# Antibody Fv swaps against ribonuclease VapC

The target is ribonuclease VapC from a Thermoprotei archaeon.

Target sequence: MMAEYLVDASALYPLILKLREEILSYADKLAVLDLTLYEVGNVLWKEHKKGKIKDLGSSAALFQEALAPLNRLTVDNLEEVLKVAVERNLTFYDASYVYVAEKLSLKLVTEDEEILEKCSDAVNLEIFSKSLRAQE

Starting Fv, numbered sequentially along each chain: VH: QVQLQQSGPELVRPGVSVKISCKGSGHDFTYSFFHWVRQSHVKSLEWIGVIDLYNGYTNYNQRFKGKATMTVDKSSSTAYLELARLTSEDSAIYYCSRGDKDNPMILDYWGQGTTLTVSS VL: DIMLTQSPLSLPVSLGDQASISCRSSQGLLNEFFGNRLEWYLQKPGQSPKLLIYKGSNRASGVPDRFSGSGSGTDFILKISRVEAEDLGVYYCFQSKSTPVTFGGGTKLEIK

Backbone model:
């Protein structure tokens, strides 16, 4: 399994909605954190409360299947993540993505504007899509 | 004190596969990253990829996708590099290296190298 | 991929001379948290590469203080204040900013 990109929930959620089963063809290039499952679950919960989810079971199944083959990375140093969070004025959760991506020299795919401003290795979905096409 | 001991030289014919080993000793390698790098006479040093001994996470250089497969054995602190469908262009010295604890993409200790010769 | 260009390709010196080796990156290597993602390695004849300098300017353990690294962003220099016979070999710069991580083409330090 190989990963070139770390993807946070803000980018992963719309990416899965757009690609559906096609995301499996990119699974070897994508990594997420253990945290990402909880974040996706929370997004689905919020969208359900807004009435935007027609069938919660089907939506959960789609996301579970899309997440399953993705590389899972873990945070291994509480103190260093806290330093990133403090220095860049990010939440601990956002800092976890930034820390892991930079430590492993990965690009971070995010739609979060604050992360895009504060992490030079972060790219949005538009840039990510262009990068994938360039590799083809 | 940290030592990375690689398996011995390989002389093989084209079309076969070979598996090179790299055993870490002299330190605890539980959370170590192992890198593989090759050095040919024509193209100096080329990074093949990295593997995390702890969880098996890998990142491969795109140039080696389909050619190289990295695996680990946690219990023996050993990393493996398998090279498939060998050609003469694969003849090189293959190094393993350890990632630094705090900066795992910095290659702080290197094995002695394994010479692979693929002759027709 | 980030390309690293070293100059010169060969650097003949007399023992005791100062030597300078340049590494230019196609993209900036500075990270706000991890520092400059640029390393220097020395490969002596018949040996594996050994880490000399990490993060652009920090000497690795056991590296003599006659070795110094400087630069930031895209332009980096390794200096040897007084070349000794044990310093001969090929010097490589290396970037750890973005995968695939890459090496420069090497600079051979040799006796005139």
């Amino acid at each position: 399994m190989m990963a070139e990109y770390l993807v946070d929930a803000s980018a992963l959620y719309p990416l899965i909605l757009k690609l559906r089963e096609e995301i499996l063809s990119y699974a070897d290039k994508l990594a997420v954190l253990d945290l990402t499952l909880y974040e996706v679950g929370n997004v689905l919960w919020k969208e359900h409360k807004k009435g935007k989810i027609k069938d919660l079971g089907s939506s959960a199944a789609l996301f579970q299947e899309a997440l399953a083959p993705l590389n899972r990375l873990t945070v291994d140093n509480l103190e260093e993540v806290l330093k990133v969070a403090v220095e860049r004025n990010l939440t601990f959760y956002d800092a976890s993505y930034v820390y892991v991506a930079e430590k492993l020299s990965l690009k971070l795919v995010t739609e979060d504007e604050e992360i895009l401003e504060k992490c030079s290795d972060a790219v949005n979905l538009e840039i990510f899509s262009k990068s994938l096409r360039a590799q083809e | 004190q940290v030592q990375l001991q690689q398996s011995g030289p390989e002389l093989v014919r084209p079309g076969v596969s070979v598996k090179i080993s790299c055993k870490g000793s002299g330190h605890d390698f539980t959370y170590s990253f192992f890198h593989w790098v090759r050095q040919s006479h024509v193209k100096s040093l080329e990074w093949i990829g990295v593997i995390d001994l702890y969880n098996g996470y890998t990142n491969y250089n795109q140039r080696f996708k389909g050619k190289a497969t990295m695996t680990v054995d946690k219990s023996s602190s050993t990393a493996y590099l398998e090279l498939a469908r060998l050609t003469s262009e694969d003849s090189a010295i293959y190094y393993c290296s350890r990632g630094d604890k705090d900066n795992p993409m910095i290659l702080d200790y290197w094995g002695q190298g394994t010479t692979l010769t693929v002759s027709s | 991929d980030i390309m690293l260009t070293q100059s010169p390709l060969s650097l003949p010196v007399s023992l005791g001379d100062q030597a300078s080796i340049s590494c230019r990156s196609s993209q900036g290597l500075l990270n706000e948290f991890f520092g400059n993602r640029l390393e220097w390695y020395l490969q002596k004849p018949g040996q594996s590469p050994k880490l000399l300098i990490y993060k652009g300017s920090n000497r690795a353990s056991g590296v003599p203080d006659r070795f110094s690294g400087s630069g930031s962003g895209t332009d980096f220099i390794l200096k040897i204040s007084r070349v000794e016979a044990e310093d001969l070999g090929v010097y490589y710069c290396f970037q750890s900013k973005s995968t695939p991580v890459t090496f420069g083409g090497g600079t051979k330090l040799e006796i005139k």

Every structure and binding effect here is a computed best guess, and none has been measured.

## VL N31R + VL E32T

Both positions are in CDR-L1. VL N31 hydrogen-bonds to target E102, while VL E32 only grazes target R88 and K118. Once both swaps are in, the Fv becomes a tighter predicted binder, and this mutant becomes the parent sequence.

VL R31 packs against target E102 and hydrogen-bonds to the target L106 backbone. VL T32 packs on target R88, and the backbone of VL T32, F33 and F34 now hydrogen-bonds to target E102. Trading an acid for a base near that glutamate plausibly lets the loop settle around it, though this mutant cannot apportion the credit.

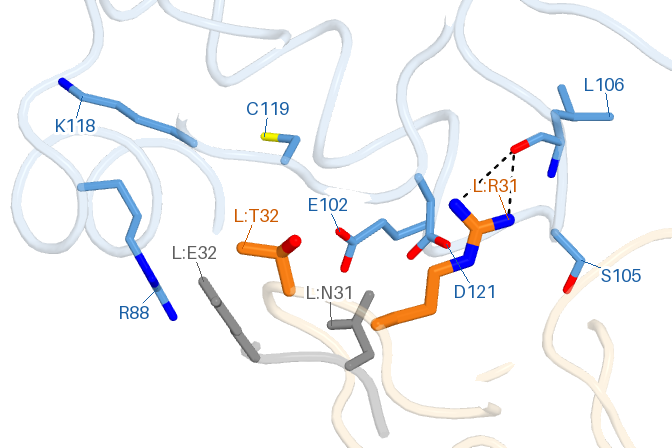
VL N31R + VL E32T near target R88, E102 and L106, with old side chains in gray, new ones in orange and target residues in blue. In every panel, a dashed line is a polar contact in that particular model; some don't hold up in repeat predictions, and the text doesn't count them.

## VH Y57F + VH M105Q

VH Y57 in CDR-H2 rests on target L73, and VH M105 in CDR-H3 lies against target L104 and S105. If these swaps are introduced, binding is expected to weaken sharply, so the parent stays.

No reliable pose emerges. A polar amide may suit the target leucine poorly, but the missing tyrosine hydroxyl could also matter.

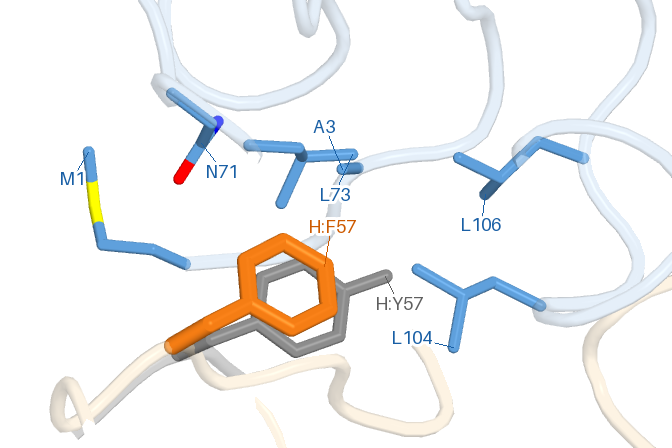
VH Y57F with target M1, A3, L73 and L104.

## VH M105V

This swap changes only the methionine covering target L104 and S105. In its presence, predicted binding appears greatly diminished, and the parent is kept.

The model cannot place the mutant with confidence. Valine is hydrophobic but short and branched, so the site probably needs methionine's reach and flexibility too.

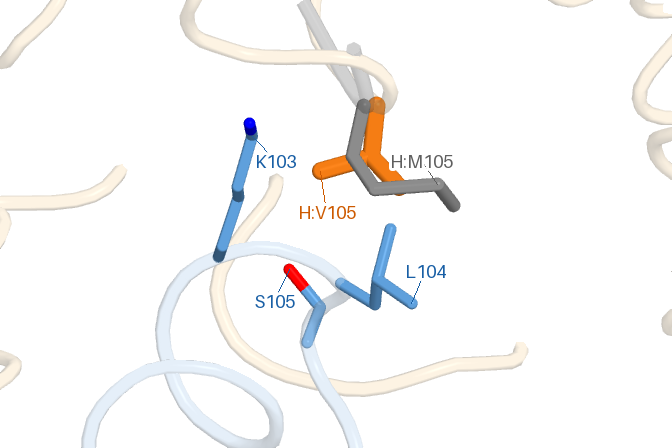
VH M105V with target K103, L104 and S105.

## VH P104E

VH P104 in CDR-H3 packs against K103 on a target helix. For the glutamate mutant, predicted affinity is far below the parent's, and the swap is dropped.

There is no dependable pose to inspect. An acid beside a lysine looks attractive on paper, but proline restricts the backbone and may be holding the loop in shape.

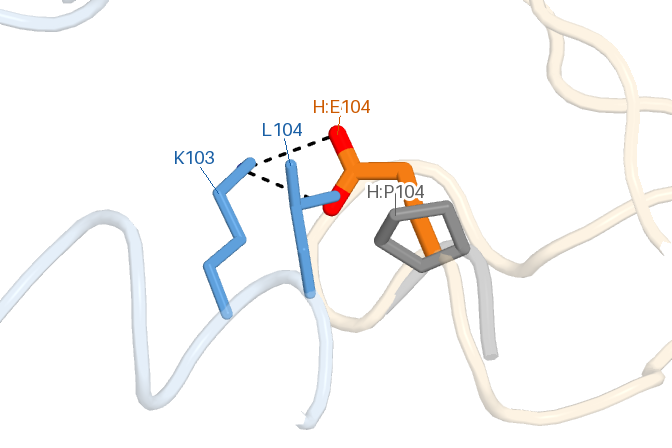
VH P104E with target K103 and L104.

## VL R37Y

In the parent, VL R37 of CDR-L1 only brushes target K103 and S105. VL R37Y is predicted to reduce affinity drastically, leaving the parent unchanged.

The complex is no longer confidently modelled, and such faint original contacts do not explain why. Perhaps the ring disturbs the binder's own loop.

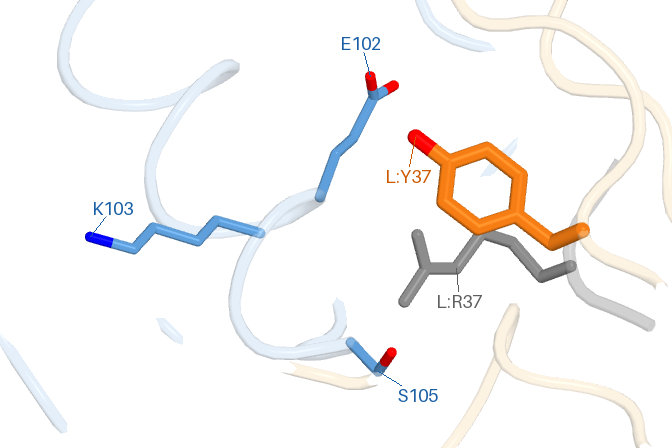
VL R37Y with target E102, K103 and S105.

## VH F33Y + VH Y57H

VH F33 in CDR-H1 sits on target L104, and VH Y57 on target L73. With both swaps, predicted affinity stays about where it was, and neither is carried forward.

VH Y33 keeps the leucine contact, while VH H57 just skims target N71, R72 and L73. Both positions remain aromatic, which may be why the pair is tolerated.

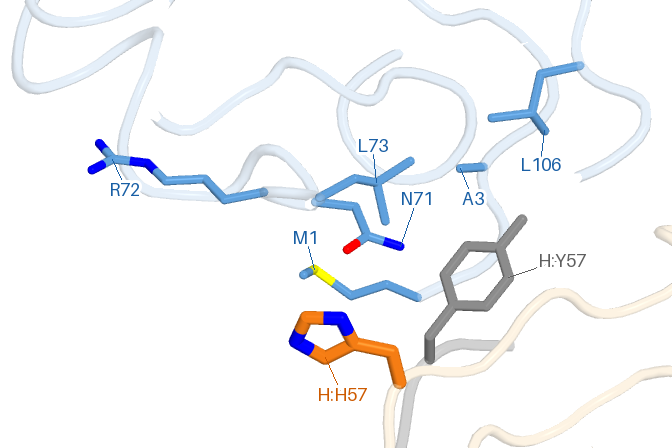
VH Y57H with target N71, R72 and L73.

## VH P104Y + VL R31Y

VH P104 contacts target K103, while VL R31 packs on target E102 and bonds to the target L106 backbone. Once both become tyrosine, the Fv is a much weaker predicted binder, so the parent stands.

The pose is too uncertain to read. Losing either the proline's rigidity or the arginine's charge and reach could be responsible.

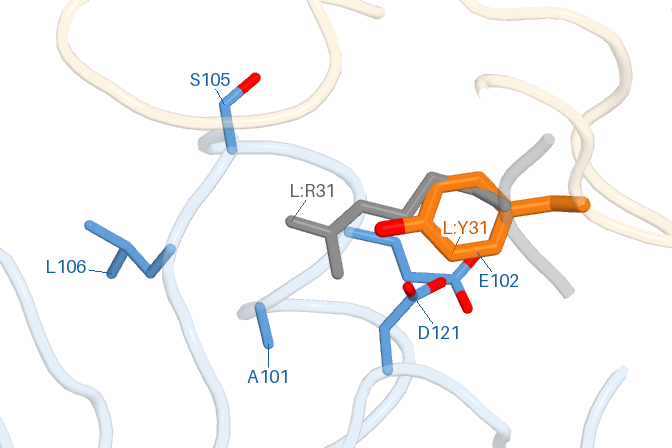
VL R31Y, laid onto the parent's pose, with target E102, L106 and D121.

## VH T58D

VH T58 in CDR-H2 hydrogen-bonds to the backbone of target M1. If aspartate is introduced here, binding is expected to improve, and the swap joins the parent sequence.

VH D58 keeps that bond. VH N59 gains packing on target M2 and A3, and framework VH Y60 trades its contact with target M2 for a main-chain hydrogen bond to target M1. A carboxylate may suit the positively charged N-terminus and help align it along the binder.

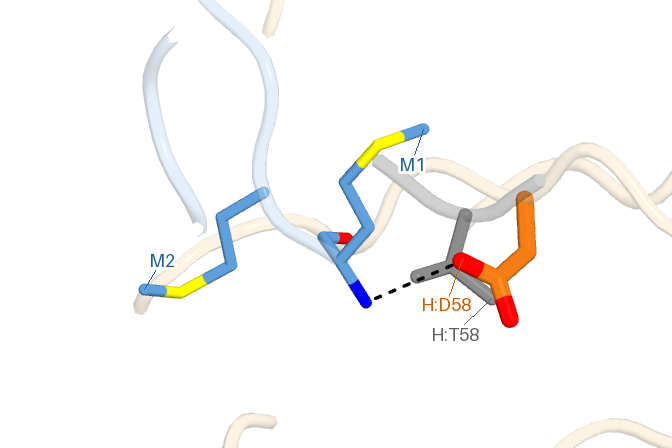
VH T58D with target M1 and M2.

## VL R31H

Here the arginine touching target E102 and L106 is changed alone. With histidine in its place, predicted binding appears severely diminished, and the arginine stays.

No trustworthy pose is found. Histidine is shorter and mostly neutral, so it probably cannot span this acidic patch. The earlier mutant carrying tyrosine here also fits a dislike of rings.

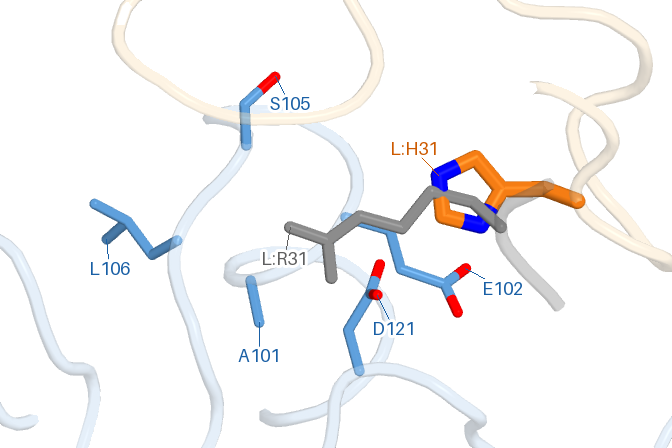
VL R31H with target E102, L106 and D121.

## VL S98Q

VL S98 in CDR-L3 makes only glancing contact with target S105 and K107. The glutamine mutant roughly matches the parent in predicted affinity and is not adopted.

VL Q98 is just as peripheral, although VL F33 shifts its packing on the target. The longer side chain presumably finds little to grip.

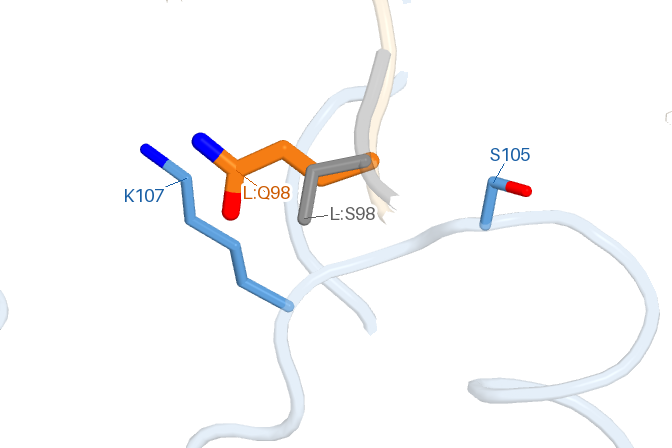
VL S98Q with target S105 and K107.

## VH Y57R

In the current parent, VH Y57 nestles against target M1, L73 and L104. VH Y57R is predicted to cut affinity steeply, so tyrosine is retained.

VH R57 hydrogen-bonds to the target R72 backbone but gives up that packing, and the bond from VH Y60 to target M1 disappears. Since histidine was tolerated with little contact, lost packing may be only part of the story. A long, charged side chain likely unsettles the target's neighbouring N-terminus.

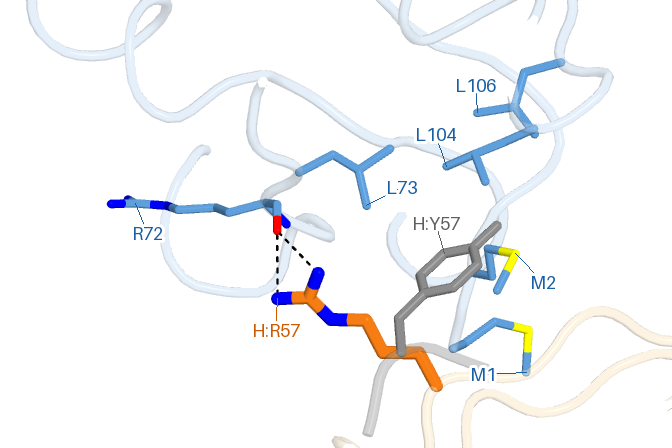
VH Y57R with target M1, R72, L73 and L104.

## VL R37H

VL R37 now has just a faint contact with target E102. With histidine here, predicted affinity falls, and the parent is kept.

VL H37 packs against target E102 and hydrogen-bonds to it, but VL T32 and F33 lose their backbone bonds to that glutamate. The new contact seems to displace better ones. As with tyrosine, a ring here may upset how CDR-L1 sits.

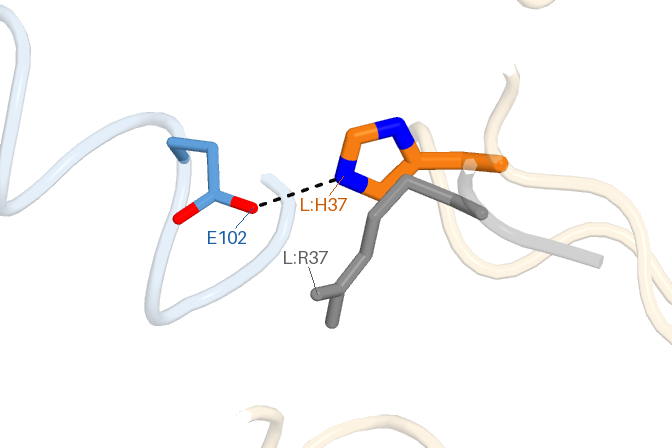
VL R37H with target E102.

## VH N59L

VH N59 in CDR-H2 packs on target M2 and A3 and hydrogen-bonds to the latter's backbone. Once leucine is introduced, the Fv becomes a far weaker predicted binder, and the swap is discarded.

The model gives no credible pose. Leucine is similar in size but has no amide, so it probably leaves a target backbone group without a partner.

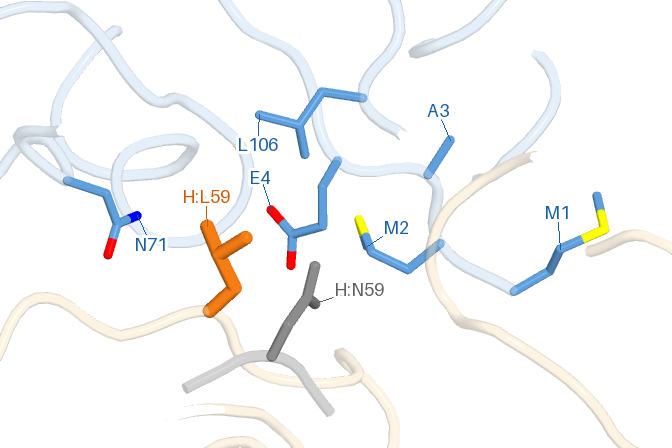
VH N59L with target M1, M2 and A3.

## VL T32E

VL T32 hydrogen-bonds to target E102 through its backbone. If the original glutamate is restored, binding is expected to weaken, so threonine stays.

VL E32 packs on target R88 and hydrogen-bonds to target S120, but it also sits close to the negative charge of target E102. Repulsion likely outweighs the new bonds, which suggests that removing this acid contributed to the first mutant's gain.

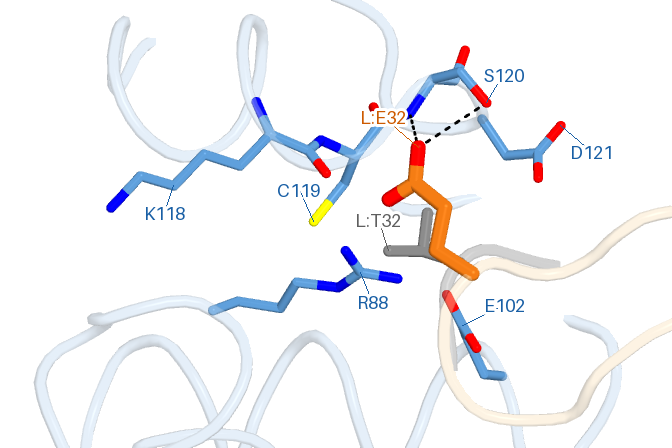
VL T32E with target R88, E102 and S120.

## VH M105V + VL V101M

VH M105 packs on target L104, and VL V101 in CDR-L3 lightly touches target S105. With the two residue types exchanged, predicted binding appears heavily diminished, and the parent remains.

The pose is unreliable, as it was for VH M105V alone. A methionine supplied from VL apparently cannot compensate, and its own effect is unknown.

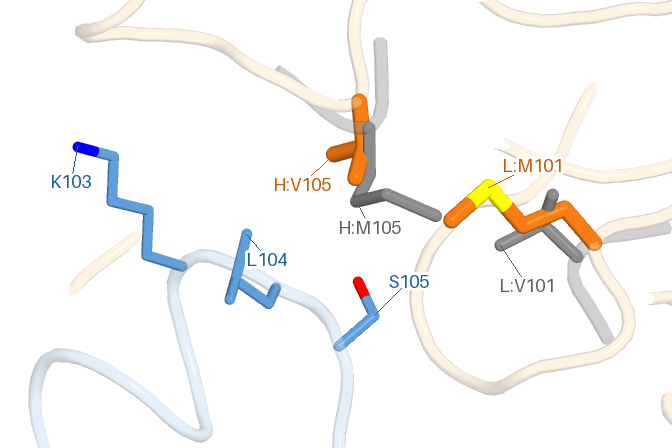
VH M105V + VL V101M with target K103, L104 and S105.

## VL T99I

VL T99 in CDR-L3 hydrogen-bonds to the target A3 backbone and makes a main-chain bond with target S105. For the isoleucine mutant, predicted affinity is increased relative to the parent, and the swap is kept.

VL I99 loses the bond to target A3, keeps the main-chain bond and packs against target S105. Elsewhere, VL R31 gains a salt bridge to target D121, and VH D58 a main-chain bond to target M1. Isoleucine preserves threonine's branching and probably fills the space better.

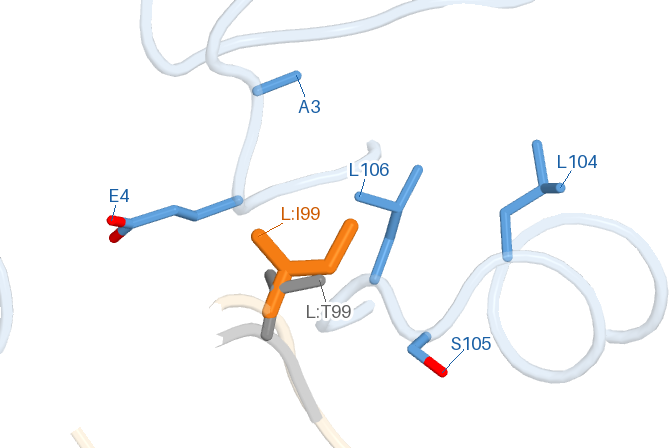
VL T99I with target A3, L104 and S105.

## What the predictions favor on VapC

The best design is VH T58D + VL N31R + VL E32T + VL T99I, with a confidently modelled interface and much stronger predicted binding than the starting Fv.

Final sequence: VH: QVQLQQSGPELVRPGVSVKISCKGSGHDFTYSFFHWVRQSHVKSLEWIGVIDLYNGYDNYNQRFKGKATMTVDKSSSTAYLELARLTSEDSAIYYCSRGDKDNPMILDYWGQGTTLTVSS VL: DIMLTQSPLSLPVSLGDQASISCRSSQGLLRTFFGNRLEWYLQKPGQSPKLLIYKGSNRASGVPDRFSGSGSGTDFILKISRVEAEDLGVYYCFQSKSIPVTFGGGTKLEIK

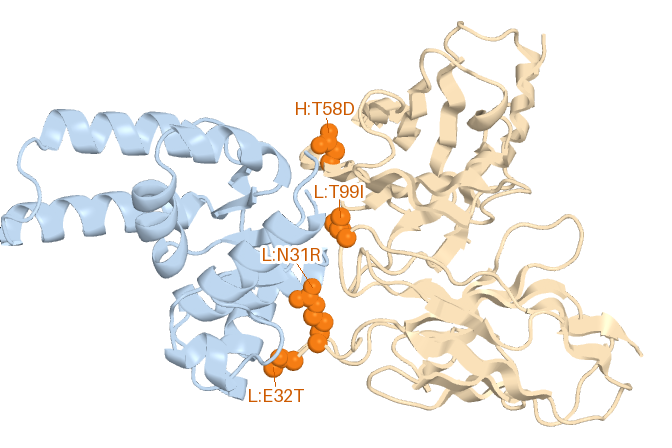
The final complex, with the target in pale blue, the binder in pale orange and side chains that differ from the start as orange spheres.

Around target E102, the predictions favor hydrogen bonds from the CDR-L1 backbone, a small neutral residue at VL 32, and arginine at VL 31 reaching target L106 and D121. The aromatic VL F33 and F34, never varied here, cover the helical surface around target V84, V98 and Y99.

Target K103 to S105 calls for shape and nonpolar packing: proline at VH 104, a long, flexible methionine at VH 105, an aromatic ring at VH 33, and isoleucine at VL 99. The target's N-terminus favors polar partners for its backbone, namely aspartate at VH 58 and asparagine at VH 59, with a ring at VH 57 beside target L73.

The predictions argue against an acid at VL 32, rings at VL 31 or VL 37, arginine at VH 57, leucine at VH 59, and replacing the CDR-H3 proline or methionine. Be wary of a new side-chain hydrogen bond that comes at the cost of existing backbone bonds.